A nanobody against a bacterial cyclase/dehydrase

The surface this nanobody covers is a patch of beta strands and an adjoining loop on a cyclase/dehydrase from Oxalobacteraceae. None of these binders has been made or assayed, so every structure and outcome is a prediction.

Target sequence: MTYFFLLLAITCTALVWRKVGASNGSFAVSVKRNHEKGRILFEIQVSGLVRATPQQTWAVLTDYGRLPEFVPDLLSSTLLSRCGDEAILEQRGSAGFLIMRQAIHLVVRVTEHPFSTLDVALVKGNMKHYASRWELTPVDSGAVTGTSTLITYRGSMEPDFFVPLLLGRAKVQADVRKMLAAVVAEVERRP

Starting binder: QVQLVESGGGSAQPGGSLRLSCAVSGSNFINKFVGWFRQAPGKQRELVARILVIVGLTNYADSVKGRFTISRDNGWNTVYLQSNSLKPEDSAVYYCNVSDPDSSSPDGANYWGQGTQVTVSS

Backbone model:
Amino acid sequence: MTYFFLLLAITCTALVWRKVGASNGSFAVSVKRNHEKGRILFEIQVSGLVRATPQQTWAVLTDYGRLPEFVPDLLSSTLLSRCGDEAILEQRGSAGFLIMRQAIHLVVRVTEHPFSTLDVALVKGNMKHYASRWELTPVDSGAVTGTSTLITYRGSMEPDFFVPLLLGRAKVQADVRKMLAAVVAEVERRP
Amino acid sequence: QVQLVESGGGSAQPGGSLRLSCAVSGSNFINKFVGWFRQAPGKQRELVARILVIVGLTNYADSVKGRFTISRDNGWNTVYLQSNSLKPEDSAVYYCNVSDPDSSSPDGANYWGQGTQVTVSS
């Protein structure tokens, strides 16, 4: 299953985890589904802490060819080209719900602001719209080793395929948490 | 603009309890630290407790660990400091503070309340 940039659908304009048990983990997830002029647009914000520096976190997130080793449901991630602070990636995966599987194919442009932000824009794929931003904020956690990083992902997307009505908010929230937890675990595993 | 409304100060006996409240409104503060600093006469202002609202990360001064608990309400627009087992050395003016979590930022959003007196008498 691939949910790297497809995690996440379903309505809430507030911090859902705050009301349904956001304190039972280090992650906060907000998912909003907008219907406007016949369009369905998903807006997502996910935040979590990693006990590592922004530099260590950045190294994992920009290790584009290795993302499939730890990101759930990402089948391939290939750096097609790089020019300065811009990279073009081709990513393939599959999203499953029950017995259905939906192939996901994206070519994206990533604009890198080292140790701070990744801005991701759609070049082509089975999305009518896709954009996201990864933001790394150093946090003084008070720990002896000093540094934690607040990771914030913000994304918006409009699929160019049918999205089942059974795609529940709880499943999206679980998948988003699983994705970010995998990133956090990999960052903290590396030296 | 961020606005801070503080309440809950006053007098207590040693071993007693007080609950401080800070209601925060205005700009986006959920990705910021909200908490309290205190200043006793002749001393420097010191951190007491703070919470990074969006994820619930807390920091406490060593002098209050195990006695004070910082929390946030369900709406995430009010932060509370439950201050138990109070000692005369806890007497100070307590200031609610909203600050940027980015430790490398020269001066992020940094807002202060007007202060609430806490007095612990024997």
């Amino acid at each position: 299953m691939t949910y790297f940039f497809l995690l996440l659908a379903i309505t809430c304009t507030a911090l859902v985890w705050r009301k349904v048990g956001a304190s039972n983990g280090s992650f906060a997830v907000s998912v909003k589904r907008n219907h406007e002029k016949g369009r369905i647009l998903f807006e997502i914000q996910v935040s979590g802490l990693v006990r590592a520096t922004p530099q260590q976190t950045w190294a994992v997130l920009t290790d584009y060819g290795r993302l499939p080793e730890f990101v759930p449901d990402l089948l391939s991630s290939t750096l097609l080209s790089r020019c300065g602070d811009e990279a073009i990636l081709e990513q393939r995966g599959s999203a499953g719900f029950l017995i259905m599987r939906q192939a996901i194919h994206l070519v994206v442009r990533v604009t890198e602001h080292p140790f701070s932000t990744l801005d991701v824009a759609l070049v082509k794929g089975n999305m009518k719209h896709y954009a996201s931003r990864w933001e790394l904020t150093p946090v003084d956690s008070g720990a002896v080793t000093g540094t934690s990083t607040l990771i914030t992902y913000r994304g918006s997307m409009e699929p160019d395929f049918f999205v089942p009505l059974l795609l529940g908010r709880a499943k999206v929230q679980a998948d988003v948490r699983k994705m970010l937890a995998a990133v956090v675990a990999e960052v903290e595993r590396r030296p | 603009q961020v606005q801070l409304v503080e309440s809950g100060g006053g007098s207590a006996q040693p071993g007693g309890s007080l609950r401080l409240s800070c209601a925060v409104s205005g700009s986006n503060f959920i990705n910021k630290f909200v908490g309290w600093f205190r200043q006793a006469p002749g001393k420097q202002r010191e951190l007491v407790a703070r919470i990074l609202v969006i994820v619930g990360l807390t920091n406490y001064a060593d002098s209050v660990k195990g006695r004070f608990t910082i929390s946030r309400d369900n709406g995430w627009n009010t932060v509370y400091l439950q201050s138990n087992s109070l000692k005369p050395e806890d007497s100070a003016v307590y200031y609610c503070n909203v600050s940027d979590p980015d430790s490398s930022s020269p001066d992020g959003a940094n807002y202060w309340g007007q202060g609430t007196q806490v007095t612990v008498s024997s």

Numbering runs sequentially along each chain, without an antibody scheme. At the start, the binder's Phe33, Leu52 and Pro101 surround target Val139, while its Ile54, Val55 and Leu57 lie across the strands. Each candidate mutates the best design so far, the incumbent, and is compared with it.

How would serine in place of Pro101 change the binder's engagement with the target? It is predicted to weaken engagement. This CDR3 proline rests against target Val139, and with serine the complex cannot be modelled reliably. The ring probably supplies both nonpolar contact and a stiff backbone.

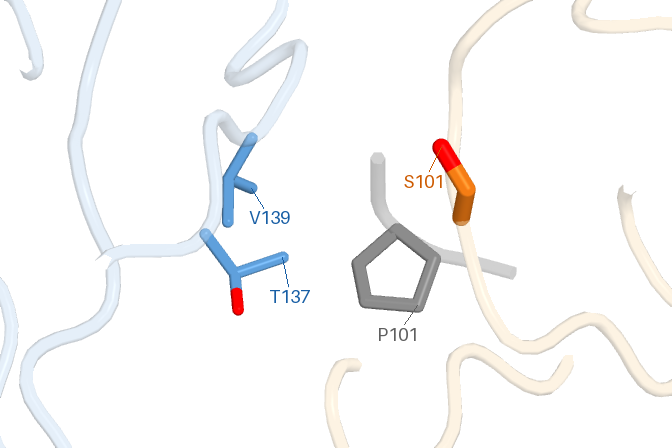
Serine in place of Pro101, overlaid on the earlier pose near target Thr137 and Val139, with the old side chain gray, the new one orange and target residues blue. Throughout, dashed lines are the polar contacts of just the one model drawn; the text goes by what most predictions agree on, which may be fewer bonds.

Does a candidate with tyrosine in place of Leu57 and threonine in place of Asp102 improve binding? No, it is a predicted regression. Leu57, in CDR2, touches target Leu49 and Ser141, while Asp102, in CDR3, lies against Thr137 and Pro138 and makes a backbone hydrogen bond with the latter. The candidate's placement is uncertain, and neither mutation can be blamed alone.

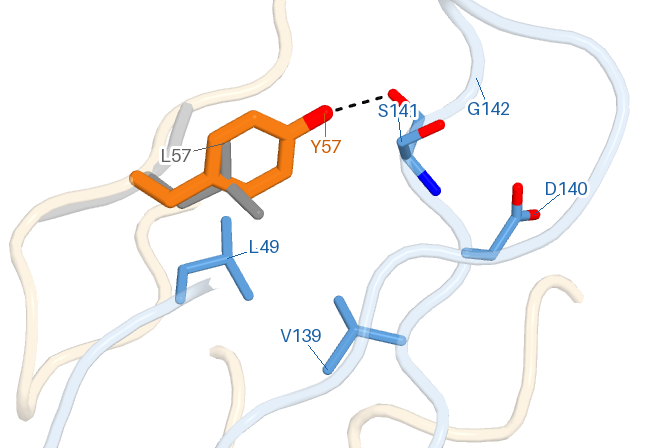
Tyrosine in place of Leu57, near target Leu49, Val139, Asp140, Ser141 and Gly142.

With arginine in place of Ser103, is the binder stronger or weaker? Neither; predicted binding is about the same. This CDR3 serine has no lasting contact, whereas arginine forms a salt bridge with target Asp140, and binder Ile54 gains contact with Leu150. These additions bring no clear benefit, so the starting design remains the incumbent.

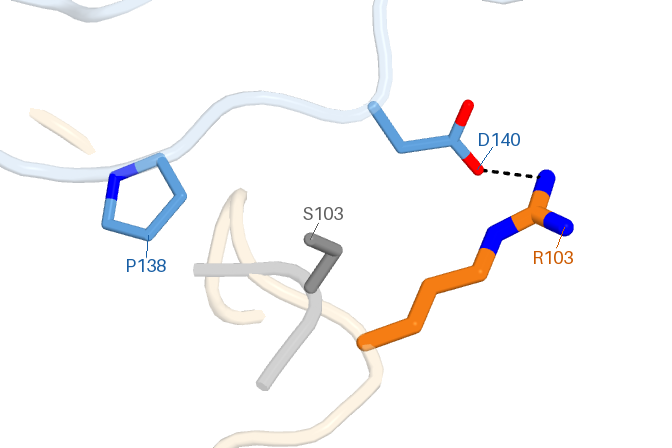
Arginine in place of Ser103, near target Pro138 and Asp140.

What does lysine in place of Leu57 do to engagement? It weakens it in the prediction, and no dependable binding arrangement emerges. Leucine offers a nonpolar partner to target Leu49, and a flexible, charged side chain is probably a poor substitute there.

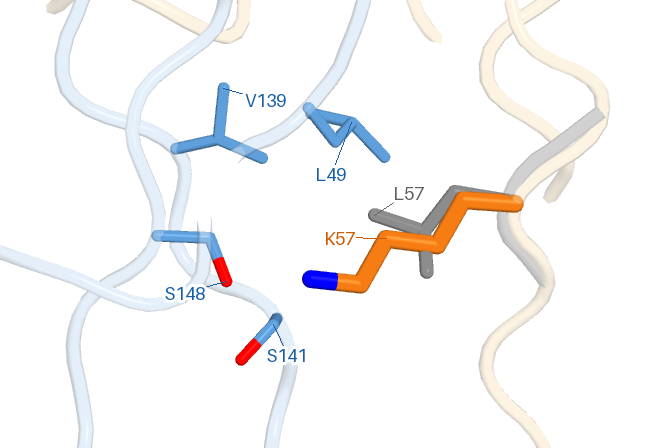
Lysine in place of Leu57, overlaid on the earlier pose near target Leu49, Val139, Ser141 and Ser148.

Is tyrosine in place of Asn31 an improvement? Yes, a predicted improvement, and this candidate becomes the incumbent. The CDR1 asparagine makes no consistent contact, but tyrosine hydrogen-bonds to target Gln45 and Arg154, probably because its ring carries a hydroxyl far enough to reach them. Elsewhere, binder Ile54 meets Leu150, and both Ser103 and the Pro101 backbone gain hydrogen bonds to target Asp140.

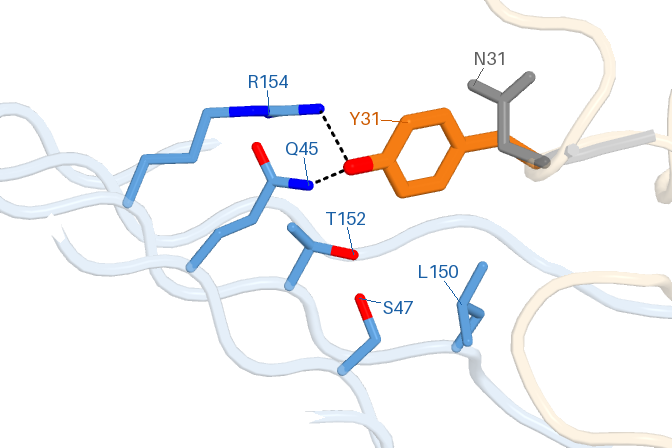
Tyrosine in place of Asn31, near target Gln45, Ser47, Leu150, Thr152 and Arg154.

If the new incumbent takes serine in place of Pro101, is it stronger or weaker? Much weaker, by prediction. Proline now combines its contact with target Val139 and a backbone hydrogen bond to Asp140, and serine again leaves the placement unresolved. Serine has the same backbone carbonyl, so the loss probably comes from the ring's shape and rigidity.

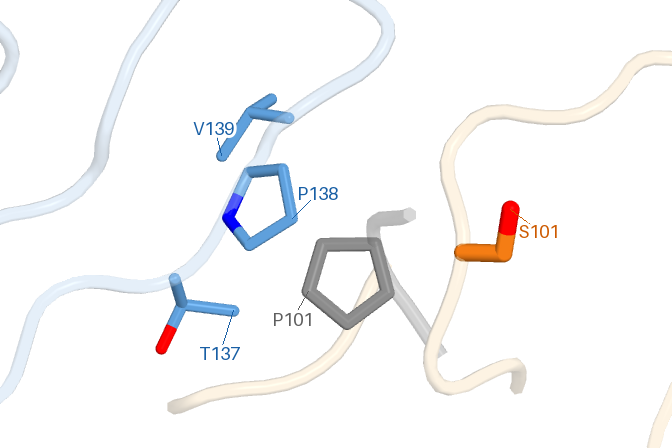
Serine in place of Pro101, overlaid on the earlier pose near target Thr137, Pro138 and Val139.

How would alanine in place of Asn59 change engagement? It is expected to weaken it. This CDR2 asparagine hydrogen-bonds to the backbone of target Ser141, which alanine only grazes. A methyl group cannot replace that bond, which likely explains the loss.

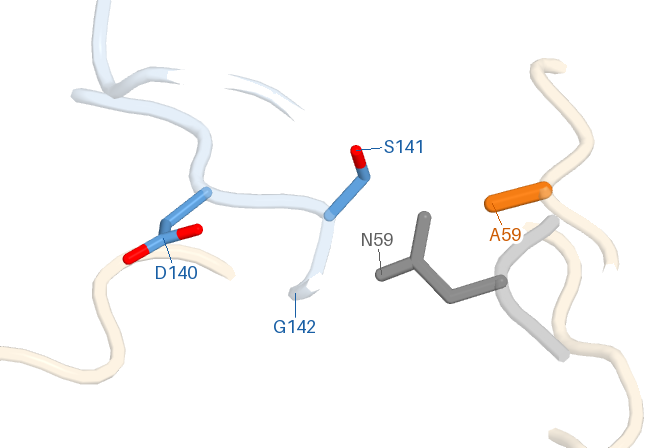
Alanine in place of Asn59, near target Asp140, Ser141 and Gly142.

Does serine in place of Tyr31 improve binding? No, the computed result is a regression. The hydrogen bonds to target Gln45 and Arg154 give way to a faint touch on Leu150. Binder Ser103 also loses its bond to Asp140, and binder Arg72 sits near the like-charged target Lys19. A hydroxyl evidently needs tyrosine's reach to be useful here.

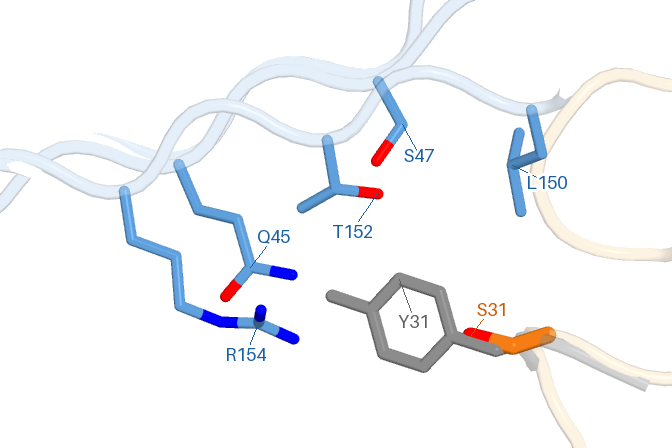
Serine in place of Tyr31, near target Gln45, Ser47, Leu150, Thr152 and Arg154.

Would leucine in place of Arg50 give a stronger or weaker binder? A far weaker one is predicted. In the incumbent, this CDR2 arginine makes a salt bridge with target Asp140 and a hydrogen bond to its backbone. Leucine can do neither, which may be why the candidate has no well-defined position on the target.

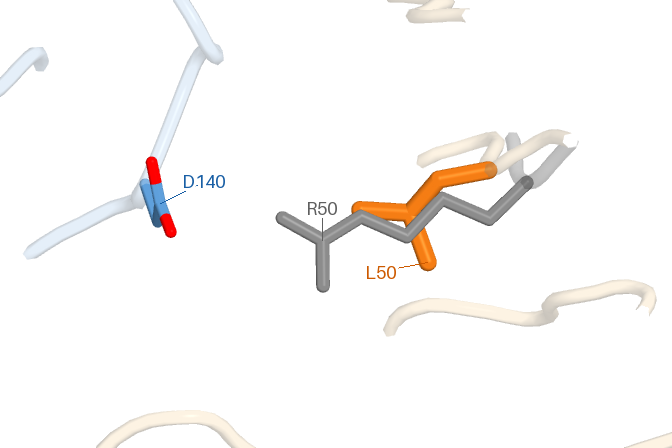
Leucine in place of Arg50, overlaid on the earlier pose near target Asp140.

What happens to engagement with leucine in place of Asp102? Predicted engagement falls sharply. Aspartate lies against target Pro138, while the leucine candidate cannot be placed with any certainty. Although proline is a nonpolar neighbour, this spot may not suit a bulky, greasy side chain.

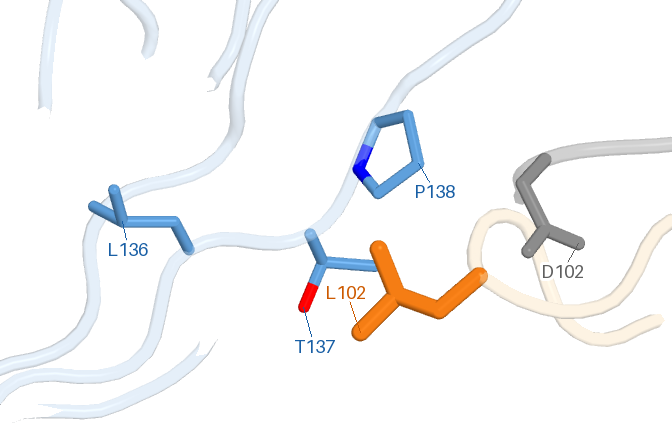
Leucine in place of Asp102, overlaid on the earlier pose near target Leu136, Thr137 and Pro138.

Does serine in place of Asp102 represent an improvement? Yes, predicted binding improves, and the mutation joins Tyr31 in the incumbent. Serine keeps the contact with target Pro138, and binder Ser103 actually loses its hydrogen bond to Asp140, so the contacts do not explain the gain. Removing a negative charge near Asp140 while staying small and polar may help.

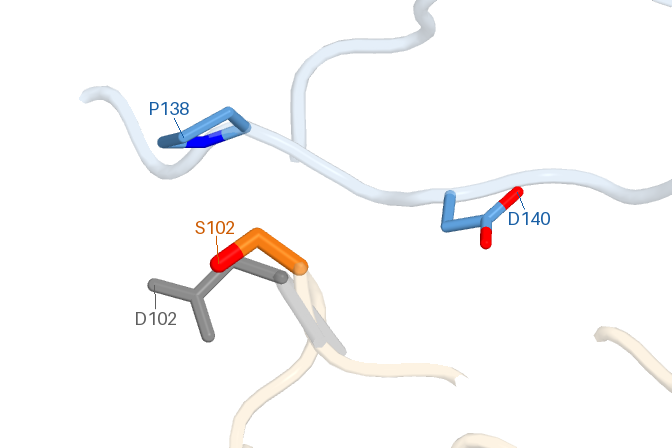
Serine in place of Asp102, near target Pro138 and Asp140.

With tyrosine alone in place of Leu57, is the binder stronger or weaker? Stronger, in the model, and it takes over as incumbent. Tyrosine keeps leucine's contact with target Leu49, reaches Val139 and hydrogen-bonds to Ser141, so a ring with a polar tip seems to suit this mixed surface. Binder Ser102 and Ser103 gain hydrogen bonds to Asp140, though Asn59 loses its bond to Ser141. The earlier setback with this tyrosine may reflect the accompanying threonine or the different parent design.

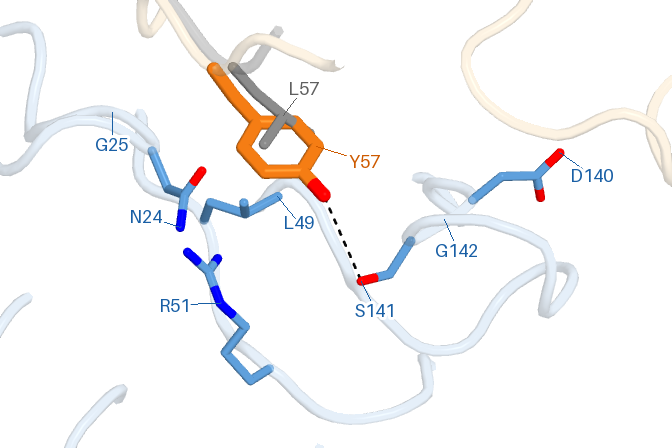
Tyrosine in place of Leu57, near target Asn24, Gly25, Leu49, Arg51, Asp140, Ser141 and Gly142.

How would aspartate in place of Ser104 alter engagement? The prediction is weaker engagement. This CDR3 serine has no regular partner, and aspartate brings a negative charge close to target Asp140, where repulsion is likely. Binder Tyr57 also loses its hydrogen bond to Ser141.

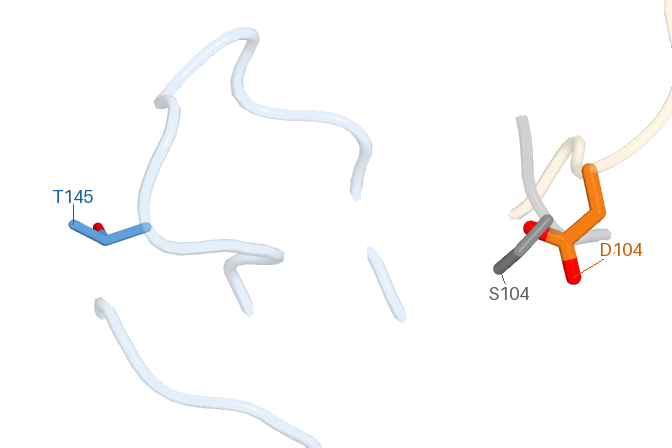
Aspartate in place of Ser104, near target Thr145.

Do serine in place of Pro101 and arginine in place of Ser103 together improve binding? No, they give a large predicted regression, with no trustworthy model of the complex. In the incumbent, Pro101 touches target Thr137 and Val139, and both positions hydrogen-bond to Asp140. Losing the proline is the likelier cause, given how that mutation fares alone, but this pairing cannot separate the two.

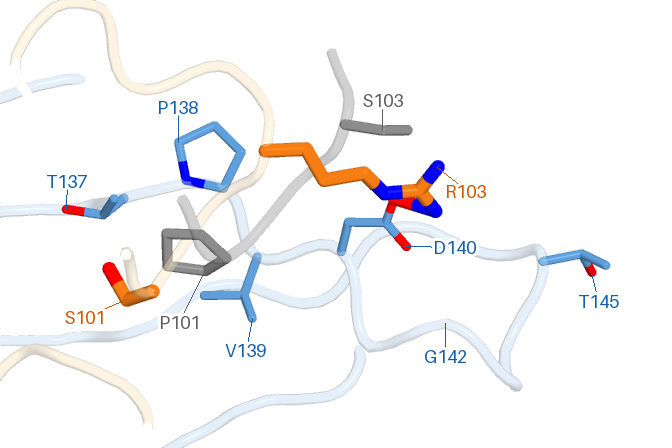
Serine in place of Pro101 and arginine in place of Ser103, near target Thr137, Pro138, Val139, Asp140, Gly142 and Thr145.

With proline in place of Asp100 and arginine in place of Ser103, is the binder stronger or weaker? It is predicted to be stronger, and both mutations are kept. Arginine retains the backbone hydrogen bond to target Asp140, replaces serine's side-chain bond with a salt bridge, and hydrogen-bonds to Thr145 and the Ala143 backbone. Binder Tyr57 loses contact with Val139. Neither residue at position 100 holds a contact, though proline may stiffen CDR3 and does remove a negative charge. Arginine alone makes little difference in the starting design, so the credit belongs to the pair.

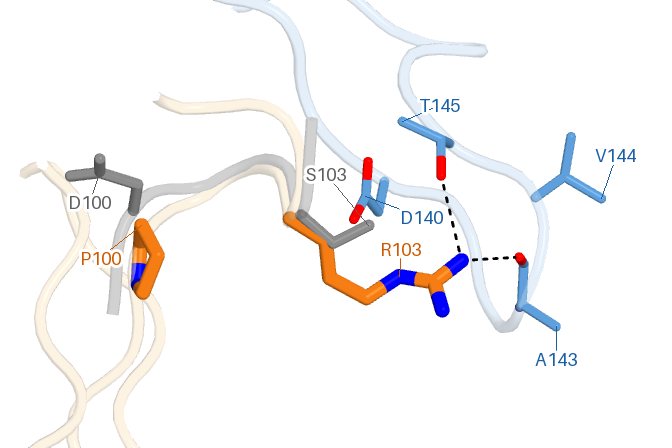
Proline in place of Asp100 and arginine in place of Ser103, near target Asp140, Ala143, Val144 and Thr145.

This last candidate is the best overall. Carrying Tyr31, Tyr57, Pro100, Ser102 and Arg103, it is predicted to bind far better than the starting design, and its interface is modelled with confidence.

Final binder: QVQLVESGGGSAQPGGSLRLSCAVSGSNFIYKFVGWFRQAPGKQRELVARILVIVGYTNYADSVKGRFTISRDNGWNTVYLQSNSLKPEDSAVYYCNVSPPSRSSPDGANYWGQGTQVTVSS

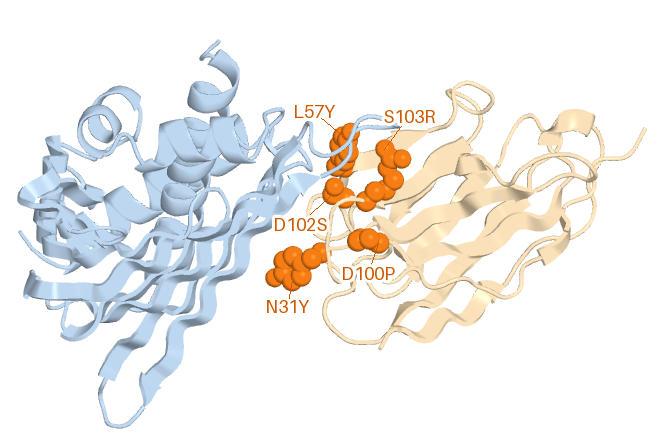
The final complex, with the target pale blue, the binder pale orange and side chains that differ from the start as orange spheres.

The predictions favor a binder built around target Val139 and Asp140. Val139 takes nonpolar partners in the binder's Phe33, Leu52 and Pro101. Asp140 takes hydrogen bonds and positive charge, from Arg50, a small polar Ser102, and Arg103 accompanied by Pro100. On the strands, the models favor a long hydrogen-bonding side chain, Tyr31, for target Gln45 and Arg154, and an aromatic Tyr57 against Leu49. The binder's Ile54 and Val55, never varied, cover target Ala28, Ser47, Gly48 and Leu150.

The same predictions argue against serine at binder position 31 or 101, leucine at 50 or 102, lysine at 57, alanine at 59 while Asn59 bonds to the target, and added negative charge near target Asp140.